# Redesigning a minibinder against an archaeal Gins51 C-terminal domain-containing protein

The target is a Gins51 C-terminal domain-containing protein from Archaea.

Target sequence: MNKQRDLYKEIIELWRKEIETSEVVEIPEGFLKNLSEYMLHERRSNSLRERQNIATILKEKELEIVSMILKDLFEIREEKIRYYFLMKKEKISLESSDDYFLLDKIHETIQELSRSIENILHGSFVKEEKLLKKIRRIGIVKKEIPKYVDEDGRAYGPFKVGDIVSLPQREFAILMSQGYLEEIKIYKWLK

Starting binder: MSRRERREAMEAALDLVRAMKESDDPPEFAEELLDAVSESDDEDMPEEAQDYIDEFLRSIRAQ

Predicted complex (target, then binder):
Amino acid sequence: MNKQRDLYKEIIELWRKEIETSEVVEIPEGFLKNLSEYMLHERRSNSLRERQNIATILKEKELEIVSMILKDLFEIREEKIRYYFLMKKEKISLESSDDYFLLDKIHETIQELSRSIENILHGSFVKEEKLLKKIRRIGIVKKEIPKYVDEDGRAYGPFKVGDIVSLPQREFAILMSQGYLEEIKIYKWLK
Amino acid sequence: MSRRERREAMEAALDLVRAMKESDDPPEFAEELLDAVSESDDEDMPEEAQDYIDEFLRSIRAQ
Repeated sequence: MNKQRDLYKEIIELWRKEIETSEVVEIPEGFLKNLSEYMLHERRSNSLRERQNIATILKEKELEIVSMILKDLFEIREEKIRYYFLMKKEKISLESSDDYFLLDKIHETIQELSRSIENILHGSFVKEEKLLKKIRRIGIVKKEIPKYVDEDGRAYGPFKVGDIVSLPQREFAILMSQGYLEEIKIYKWLK
Repeated sequence: MSRRERREAMEAALDLVRAMKESDDPPEFAEELLDAVSESDDEDMPEEAQDYIDEFLRSIRAQ
């Protein structure tokens, strides 16, 4: 964590290079960690200011624009990786562990799409939205379940022992894995 | 607006913000820049990018 670094120059240089070349640009080791720490520090510092003044507004705008640039950078990288897999059928080799982490997530998504297409071509299409499917599984409550709200704001319950319930597959599986529909996963993300 | 034009607008907007952070009087800087932009030949920048920059500059000027 080095406050004297001007991470903006590094971000802009990477972004310009990614735009200008057709190959995936290798990101420096530790870049993702440095970026995450920088963004957290800048947002925390800015929100601790006691009044909304010009410096606060300018910093907020700066972070907004930097976020837009970073999203574009990663979109360009994803497009190049997709093209490389579709046209060359080879795994891209990069040496940075930060790249390896991001590349693996992209590779997994691309491989799943390719497998789905091959299934269709072999006449085995199953629309998997399991979805999405809101498979509603039917079960019996073994332990009292209080009223709960899912991540979409929908309320479920309360349920008493012995109740027969129909819940979306995700929620059903979670509660069932604990022996009864008792576990309530609150899908919170701290923002 | 094309992707290239959008990227150029983002880079310009970031440069403006950083220049304002170094200015002694950001609202006056924004006023001067709004005047200069309104006097320029206006066909080089897409309307969407102009609107984004104008809204930003006007919000700073109002401070």

None of these binders has been made or tested, and every structure and binding effect described here is a prediction.

## 1. P26→V

Binder P26, in helix 2, rests against target I54 and L58. P26→V seems to diminish predicted affinity sharply, and the starting binder remains the baseline. The variant cannot be placed reliably on the target. Valine is just as hydrophobic, so what matters may be the shape of the proline ring or its hold on the backbone.

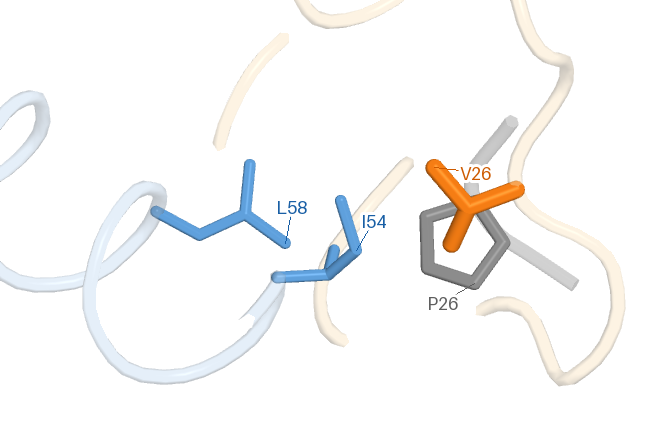
P26→V beside target I54 and L58, with the old side chain in gray, the new one in orange and target residues in blue. Throughout, dashed lines are the polar contacts of just the one model drawn; the description keeps to bonds found in a majority of the models.

## 2. R3→K and P26→R

Binder R3, in helix 1, forms a salt bridge with target E79, while P26 touches target I54 and L58. The thing to know about this pair is that it greatly weakens the modelled interaction, so neither swap is kept. No dependable pose emerges. Lysine preserves the charge at position 3, which makes the second loss of the proline my suspect, though the effects cannot be separated.

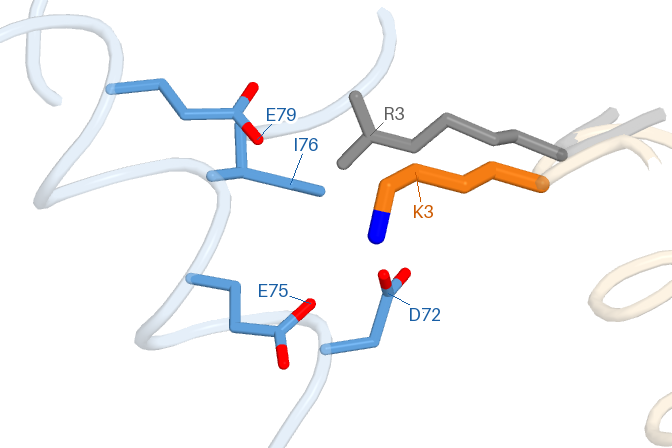
R3→K near target D72, E75, I76 and E79, with the variant laid onto the earlier design's pose.

## 3. R7→F

Binder R7, in helix 1, lies along target W15, I19 and I76 and pairs with target D72. With R7→F, the computed verdict is a loss, and arginine stays. The ring contacts target I12, W15, R16 and I19 but leaves D72 and I76. Arginine probably suits this spot because it offers both a greasy stem for the hydrophobic patch and a charged tip for the aspartate.

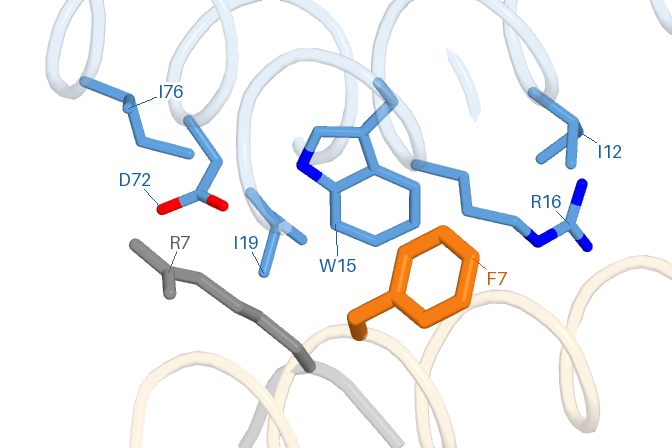
R7→F among target I12, W15, R16, I19, D72 and I76.

## 4. F56→I

Binder F56, in helix 3, touches target L58 and K61. With F56→I in place, predicted affinity rises, and this design becomes the baseline. Isoleucine keeps only the K61 contact, and a few neighboring contacts go too. But binder Y52 now meets target K61 and I65 and hydrogen-bonds to E64. The smaller side chain may let helix 3 settle so that the tyrosine can reach.

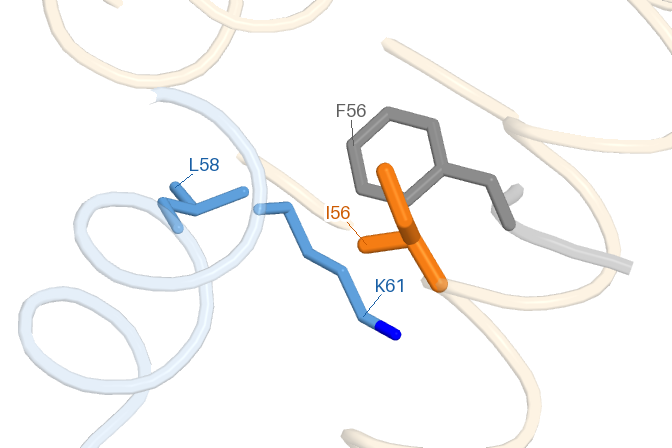
F56→I next to target L58 and K61.

## 5. L14→F and I60→V

In the baseline, binder L14 in helix 1 sits against target I12, I65 and V66, and binder I60 in helix 3 against target I54 and I57. Together, L14→F and I60→V seem to enhance predicted affinity, and both carry forward.

F14 keeps the leucine's partners and adds target Y8, while V60 only grazes target I54 and L58. Elsewhere, binder A13 reaches target I65, binder R18 pairs with target D6, and binder Y52 trades target K61 for M68. Better filling of the hydrophobic pocket by F14 is plausible, but neither swap can be credited alone.

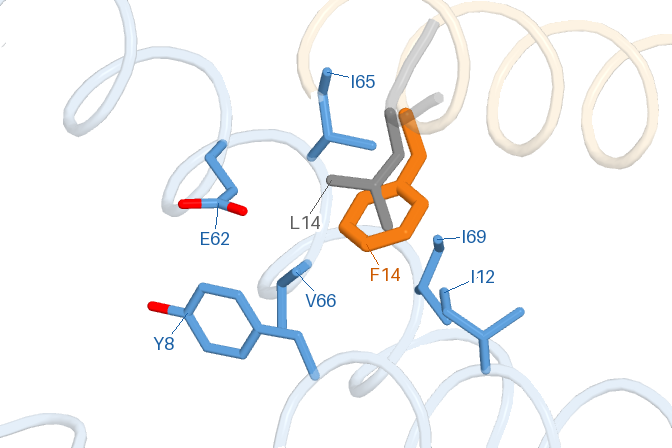
L14→F among target Y8, I12, E62, I65, V66 and I69.

## 6. R7→Y and Y52→E

Binder R7 spans target W15, I19, I76 and D72. Binder Y52, in helix 3, hydrogen-bonds to target E64 and leans on I65 and M68. These swaps greatly weaken the predicted interaction and are dropped. The model finds no convincing arrangement of the complex. Either could be responsible: one removes the charge that pairs with D72, and the other probably sets an acid beside E64.

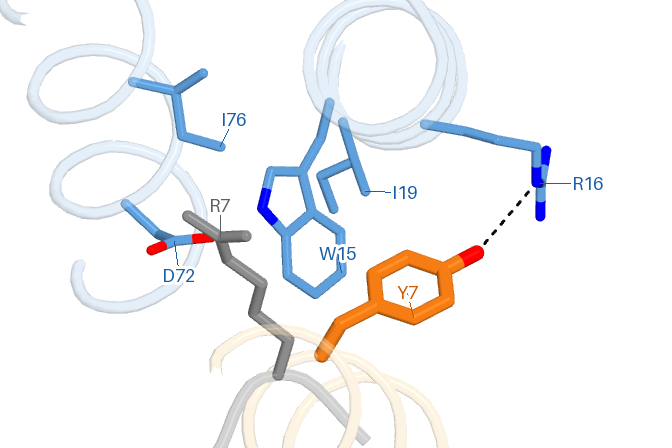
R7→Y near target W15, R16, I19, D72 and I76.

## 7. F14→P

Binder F14 occupies the pocket lined by target Y8, I12, I65 and V66. For F14→P, the computed verdict is a heavy loss, and the baseline stands. The binder no longer docks with any certainty. Proline lacks the backbone NH that a helix needs, so it probably distorts helix 1 as well as emptying the pocket.

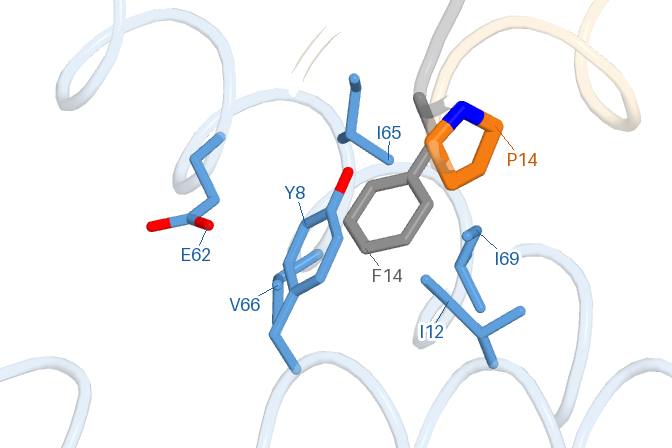
F14→P among target Y8, I12, E62, I65, V66 and I69.

## 8. R7→Y

Here R7→Y comes alone, replacing the binder arginine that covers target W15, I19 and I76 and bridges to D72. Predicted affinity falls steeply, so R7 is retained. Tyrosine touches target W15, R16 and I19 but misses D72 and I76, and binder F14 loses target I12. As with phenylalanine, a ring seems a poor substitute for a flexible, charged side chain. This swap could account for much of the loss in design 6.

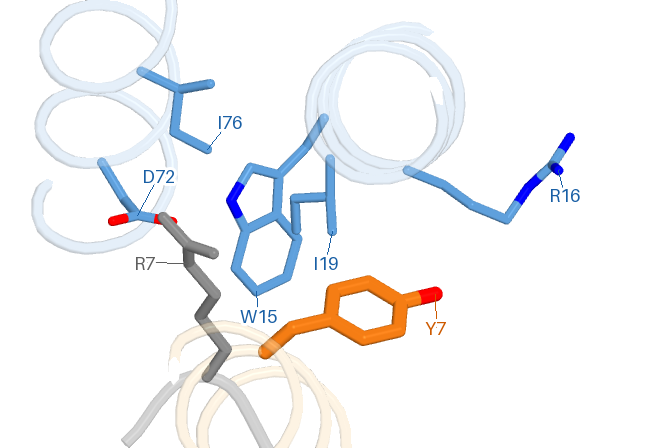
R7→Y on its own, with target W15, R16, I19, D72 and I76.

## 9. V17→E

Binder V17, in helix 1, nestles against target L58, E62 and I65. V17→E seems to diminish modelled affinity drastically and is discarded. There is no trustworthy pose to inspect. I would guess that a carboxylate is costly to bury between hydrophobic side chains, especially with the negative charge of target E62 alongside.

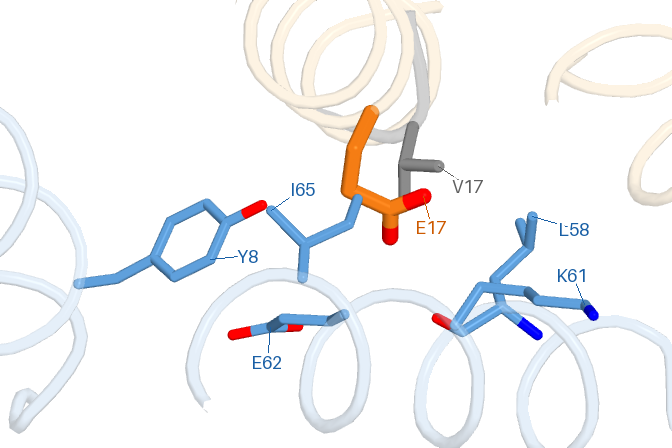
V17→E among target Y8, L58, K61, E62 and I65.

## 10. Y52→S

Binder Y52 supplies a hydrogen bond to target E64 and a ring against I65 and M68. The thing to know about Y52→S is that it weakens the predicted interaction, so tyrosine stays. Serine makes no consistent contact with the target. It has a hydroxyl too, but is presumably too short to deliver it to E64 or to cover the hydrophobic surface.

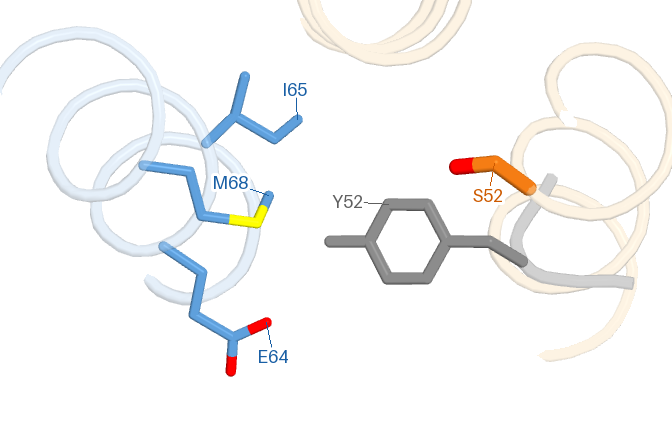
Y52→S near target E64, I65 and M68.

## 11. R3→H and R18→M

Both binder arginines form salt bridges from helix 1 in the baseline, R3 with target D72 and E79, and R18 with target D6 and E62. The computed verdict on R3→H with R18→M is a loss, and neither is kept. H3 has no lasting target contact, and M18 just brushes E62. Giving up positive charge opposite these acids is the likely cost, though each swap's share is unknown.

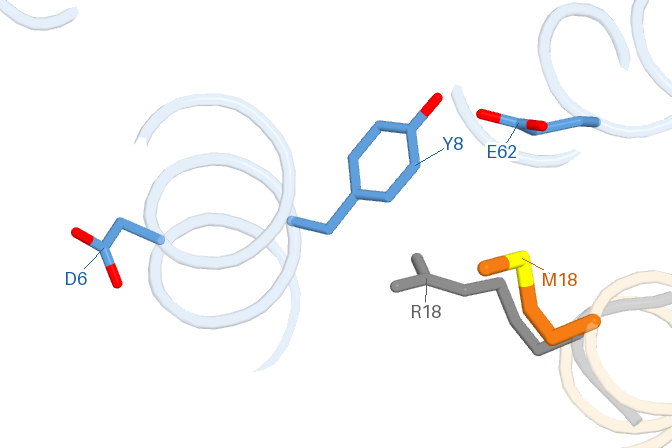
R18→M near target D6, Y8 and E62.

## 12. F14→I and V17→F

Binder F14 contacts target Y8, I12, I65 and V66, and binder V17, a turn along the helix, contacts target L58, E62 and I65. With F14→I and V17→F, predicted affinity plunges, leaving the baseline unchanged. The binder's placement becomes uncertain. Both positions remain hydrophobic, so shape may be the trouble: isoleucine could underfill the pocket, or phenylalanine could crowd the valine's spot.

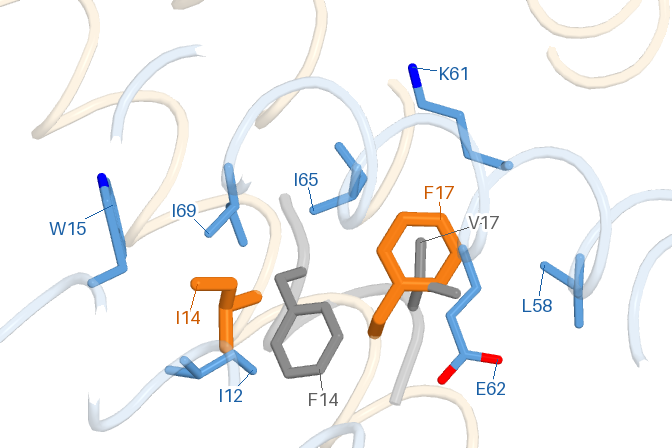
F14→I and V17→F with target I12, W15, L58, K61, E62, I65 and I69.

## 13. V17→T and K21→A

Binder V17 touches target L58, E62 and I65, while binder K21, also in helix 1, lies over L58 and pairs with E62. V17→T with K21→A seems to diminish predicted affinity severely, and both are set aside. T17 keeps L58 and E62 but loses I65, and A21 keeps L58 without the salt bridge. Binder R18 also parts from target D6 and ends up near the positive target R5. Added polarity at 17 and lost charge at 21 may both contribute.

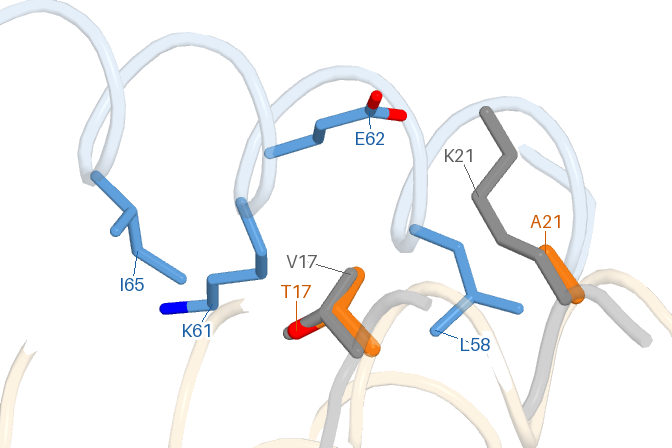
V17→T and K21→A near target L58, K61, E62 and I65.

## 14. V17→I and E55→W

Binder V17 fits against target L58, E62 and I65, whereas binder E55, in helix 3, only skims target K61. This pair greatly weakens the modelled interaction and is not carried forward. No reliable pose is found. Position 17 may lack room for even an extra methyl group, but the bulky tryptophan could equally be responsible.

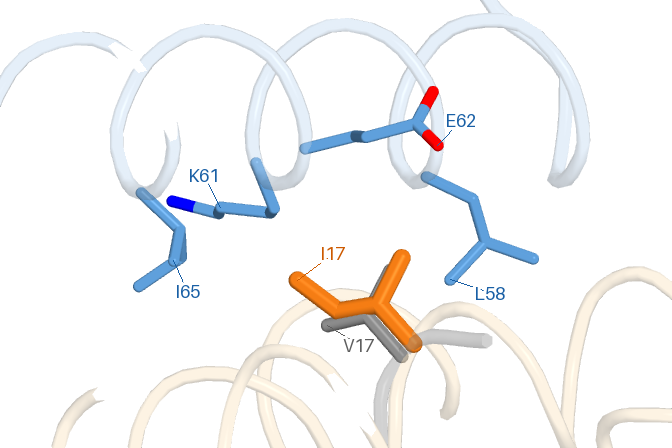
V17→I beside target L58, K61, E62 and I65.

## 15. K21→W

Binder K21 rests its stem on target L58 and its charge by target E62. For K21→W, the computed verdict is a loss, so lysine stays. Tryptophan covers target A55, L58 and K59 and hydrogen-bonds to E62, yet binder F14, V17 and R18 lose target V66, L58 and D6, respectively. The broader contact apparently does not repay the lost salt bridge and the disturbance along helix 1.

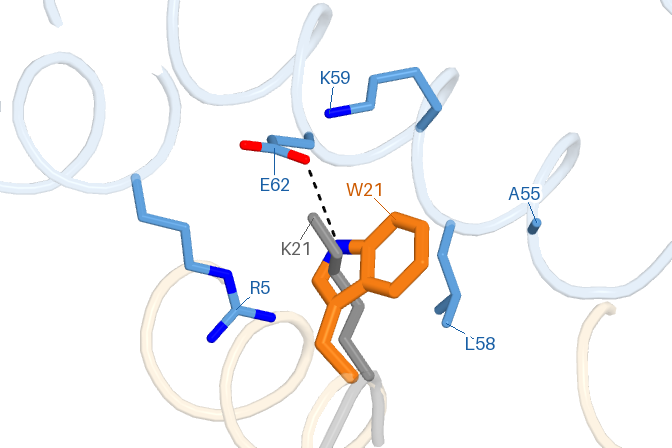
K21→W among target R5, A55, L58, K59 and E62.

## 16. Q63→M

Binder Q63, the C-terminal residue, sits beyond helix 3 against target I54 and I57. With Q63→M, predicted affinity holds about steady, and the baseline keeps glutamine. Methionine touches the same residues plus target N53, while binder P26 slips off target L58. A flexible, unbranched side chain of similar length may simply do the same job at this edge.

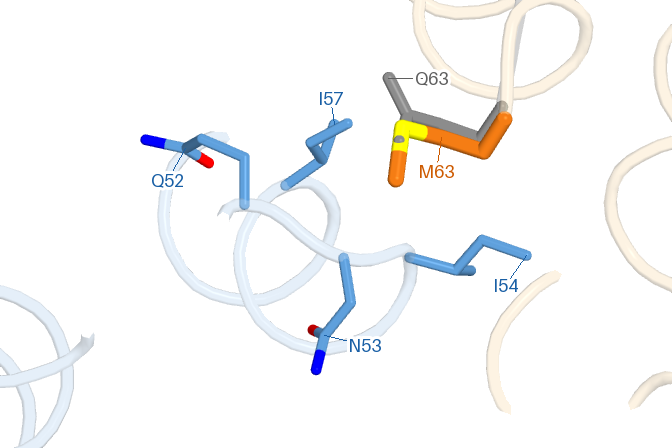
Q63→M near target Q52, N53, I54 and I57.

## 17. E11→L

Binder E11, in helix 1, touches target W15 and forms a salt bridge with target R16. E11→L seems to enhance predicted affinity, making this design the baseline. Leucine makes only light contact with target I12, W15 and R16, and binder P26 loses target L58, so the contacts do not explain the gain. Perhaps leucine stabilizes the helix, or costs less to desolvate beside this hydrophobic patch.

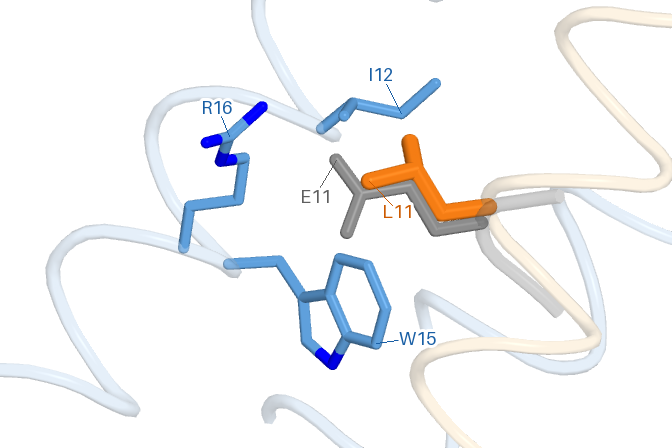
E11→L beside target I12, W15 and R16.

## 18. Q63→L

In this baseline, the binder's terminal Q63 contacts target N53, I54 and I57. The thing to know about Q63→L is that it weakens the predicted interaction, and glutamine is retained. Leucine touches the very same residues, so the contacts offer no explanation. Since methionine was tolerated, branching may matter more than polarity, but that is a guess.

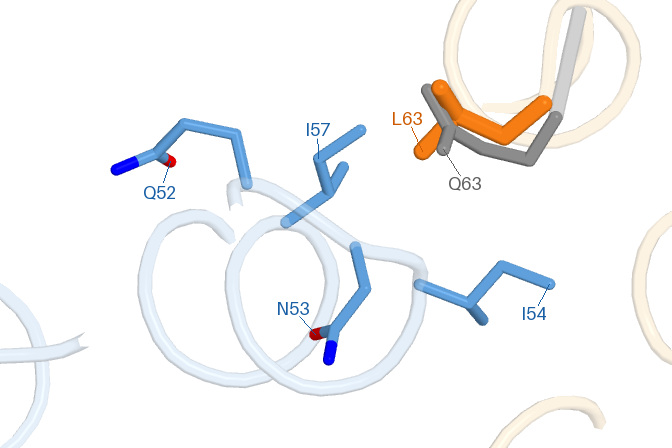
Q63→L near target Q52, N53, I54 and I57.

## What this target wants from a binder

The best overall is design 17, which carries E11→L, L14→F, F56→I and I60→V. Its interface is confidently modelled, and it is predicted to bind far better than the starting binder.

Final binder: MSRRERREAMLAAFDLVRAMKESDDPPEFAEELLDAVSESDDEDMPEEAQDYIDEILRSVRAQ

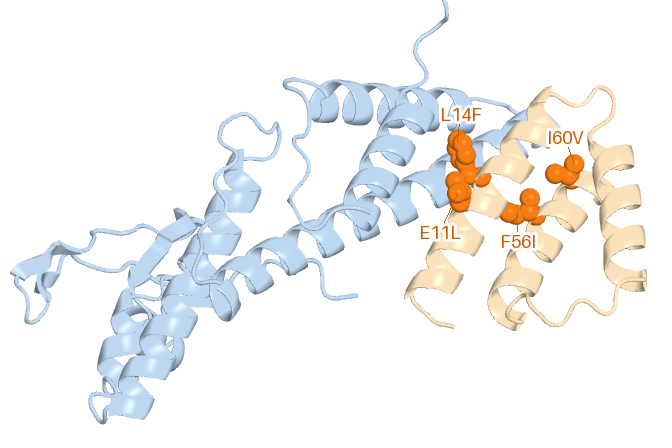
The whole final complex, with the target in pale blue, the binder in pale orange and side chains that differ from the start as orange spheres.

The predictions favor a hydrophobic stripe along binder helix 1: M10 against target W15, M68 and I69, phenylalanine at 14 in the pocket by target Y8, I12, I65 and V66, and a compact valine at 17 against target L58. Leucine is preferred to glutamate at 11. Around that stripe they favor long, positive side chains facing the target's acids, with binder R3 and R7 toward D72 and E79, and binder R18 and K21 toward D6 and E62. The evidence is most direct for R7 and K21.

Outside helix 1, they favor proline at binder position 26 against target I54, tyrosine at 52 reaching target E64, I65 and M68, and isoleucine over phenylalanine at 56. Valine at 60 is supported only in combination with F14, and glutamine or methionine serves at 63.

The swaps they disfavor are aromatic rings at binder positions 7 and 21, proline at 14, an acid at 17, valine at 26, serine at 52 and leucine at 63. Every design that alters V17 fares much worse in the models, although only glutamate is tried there alone.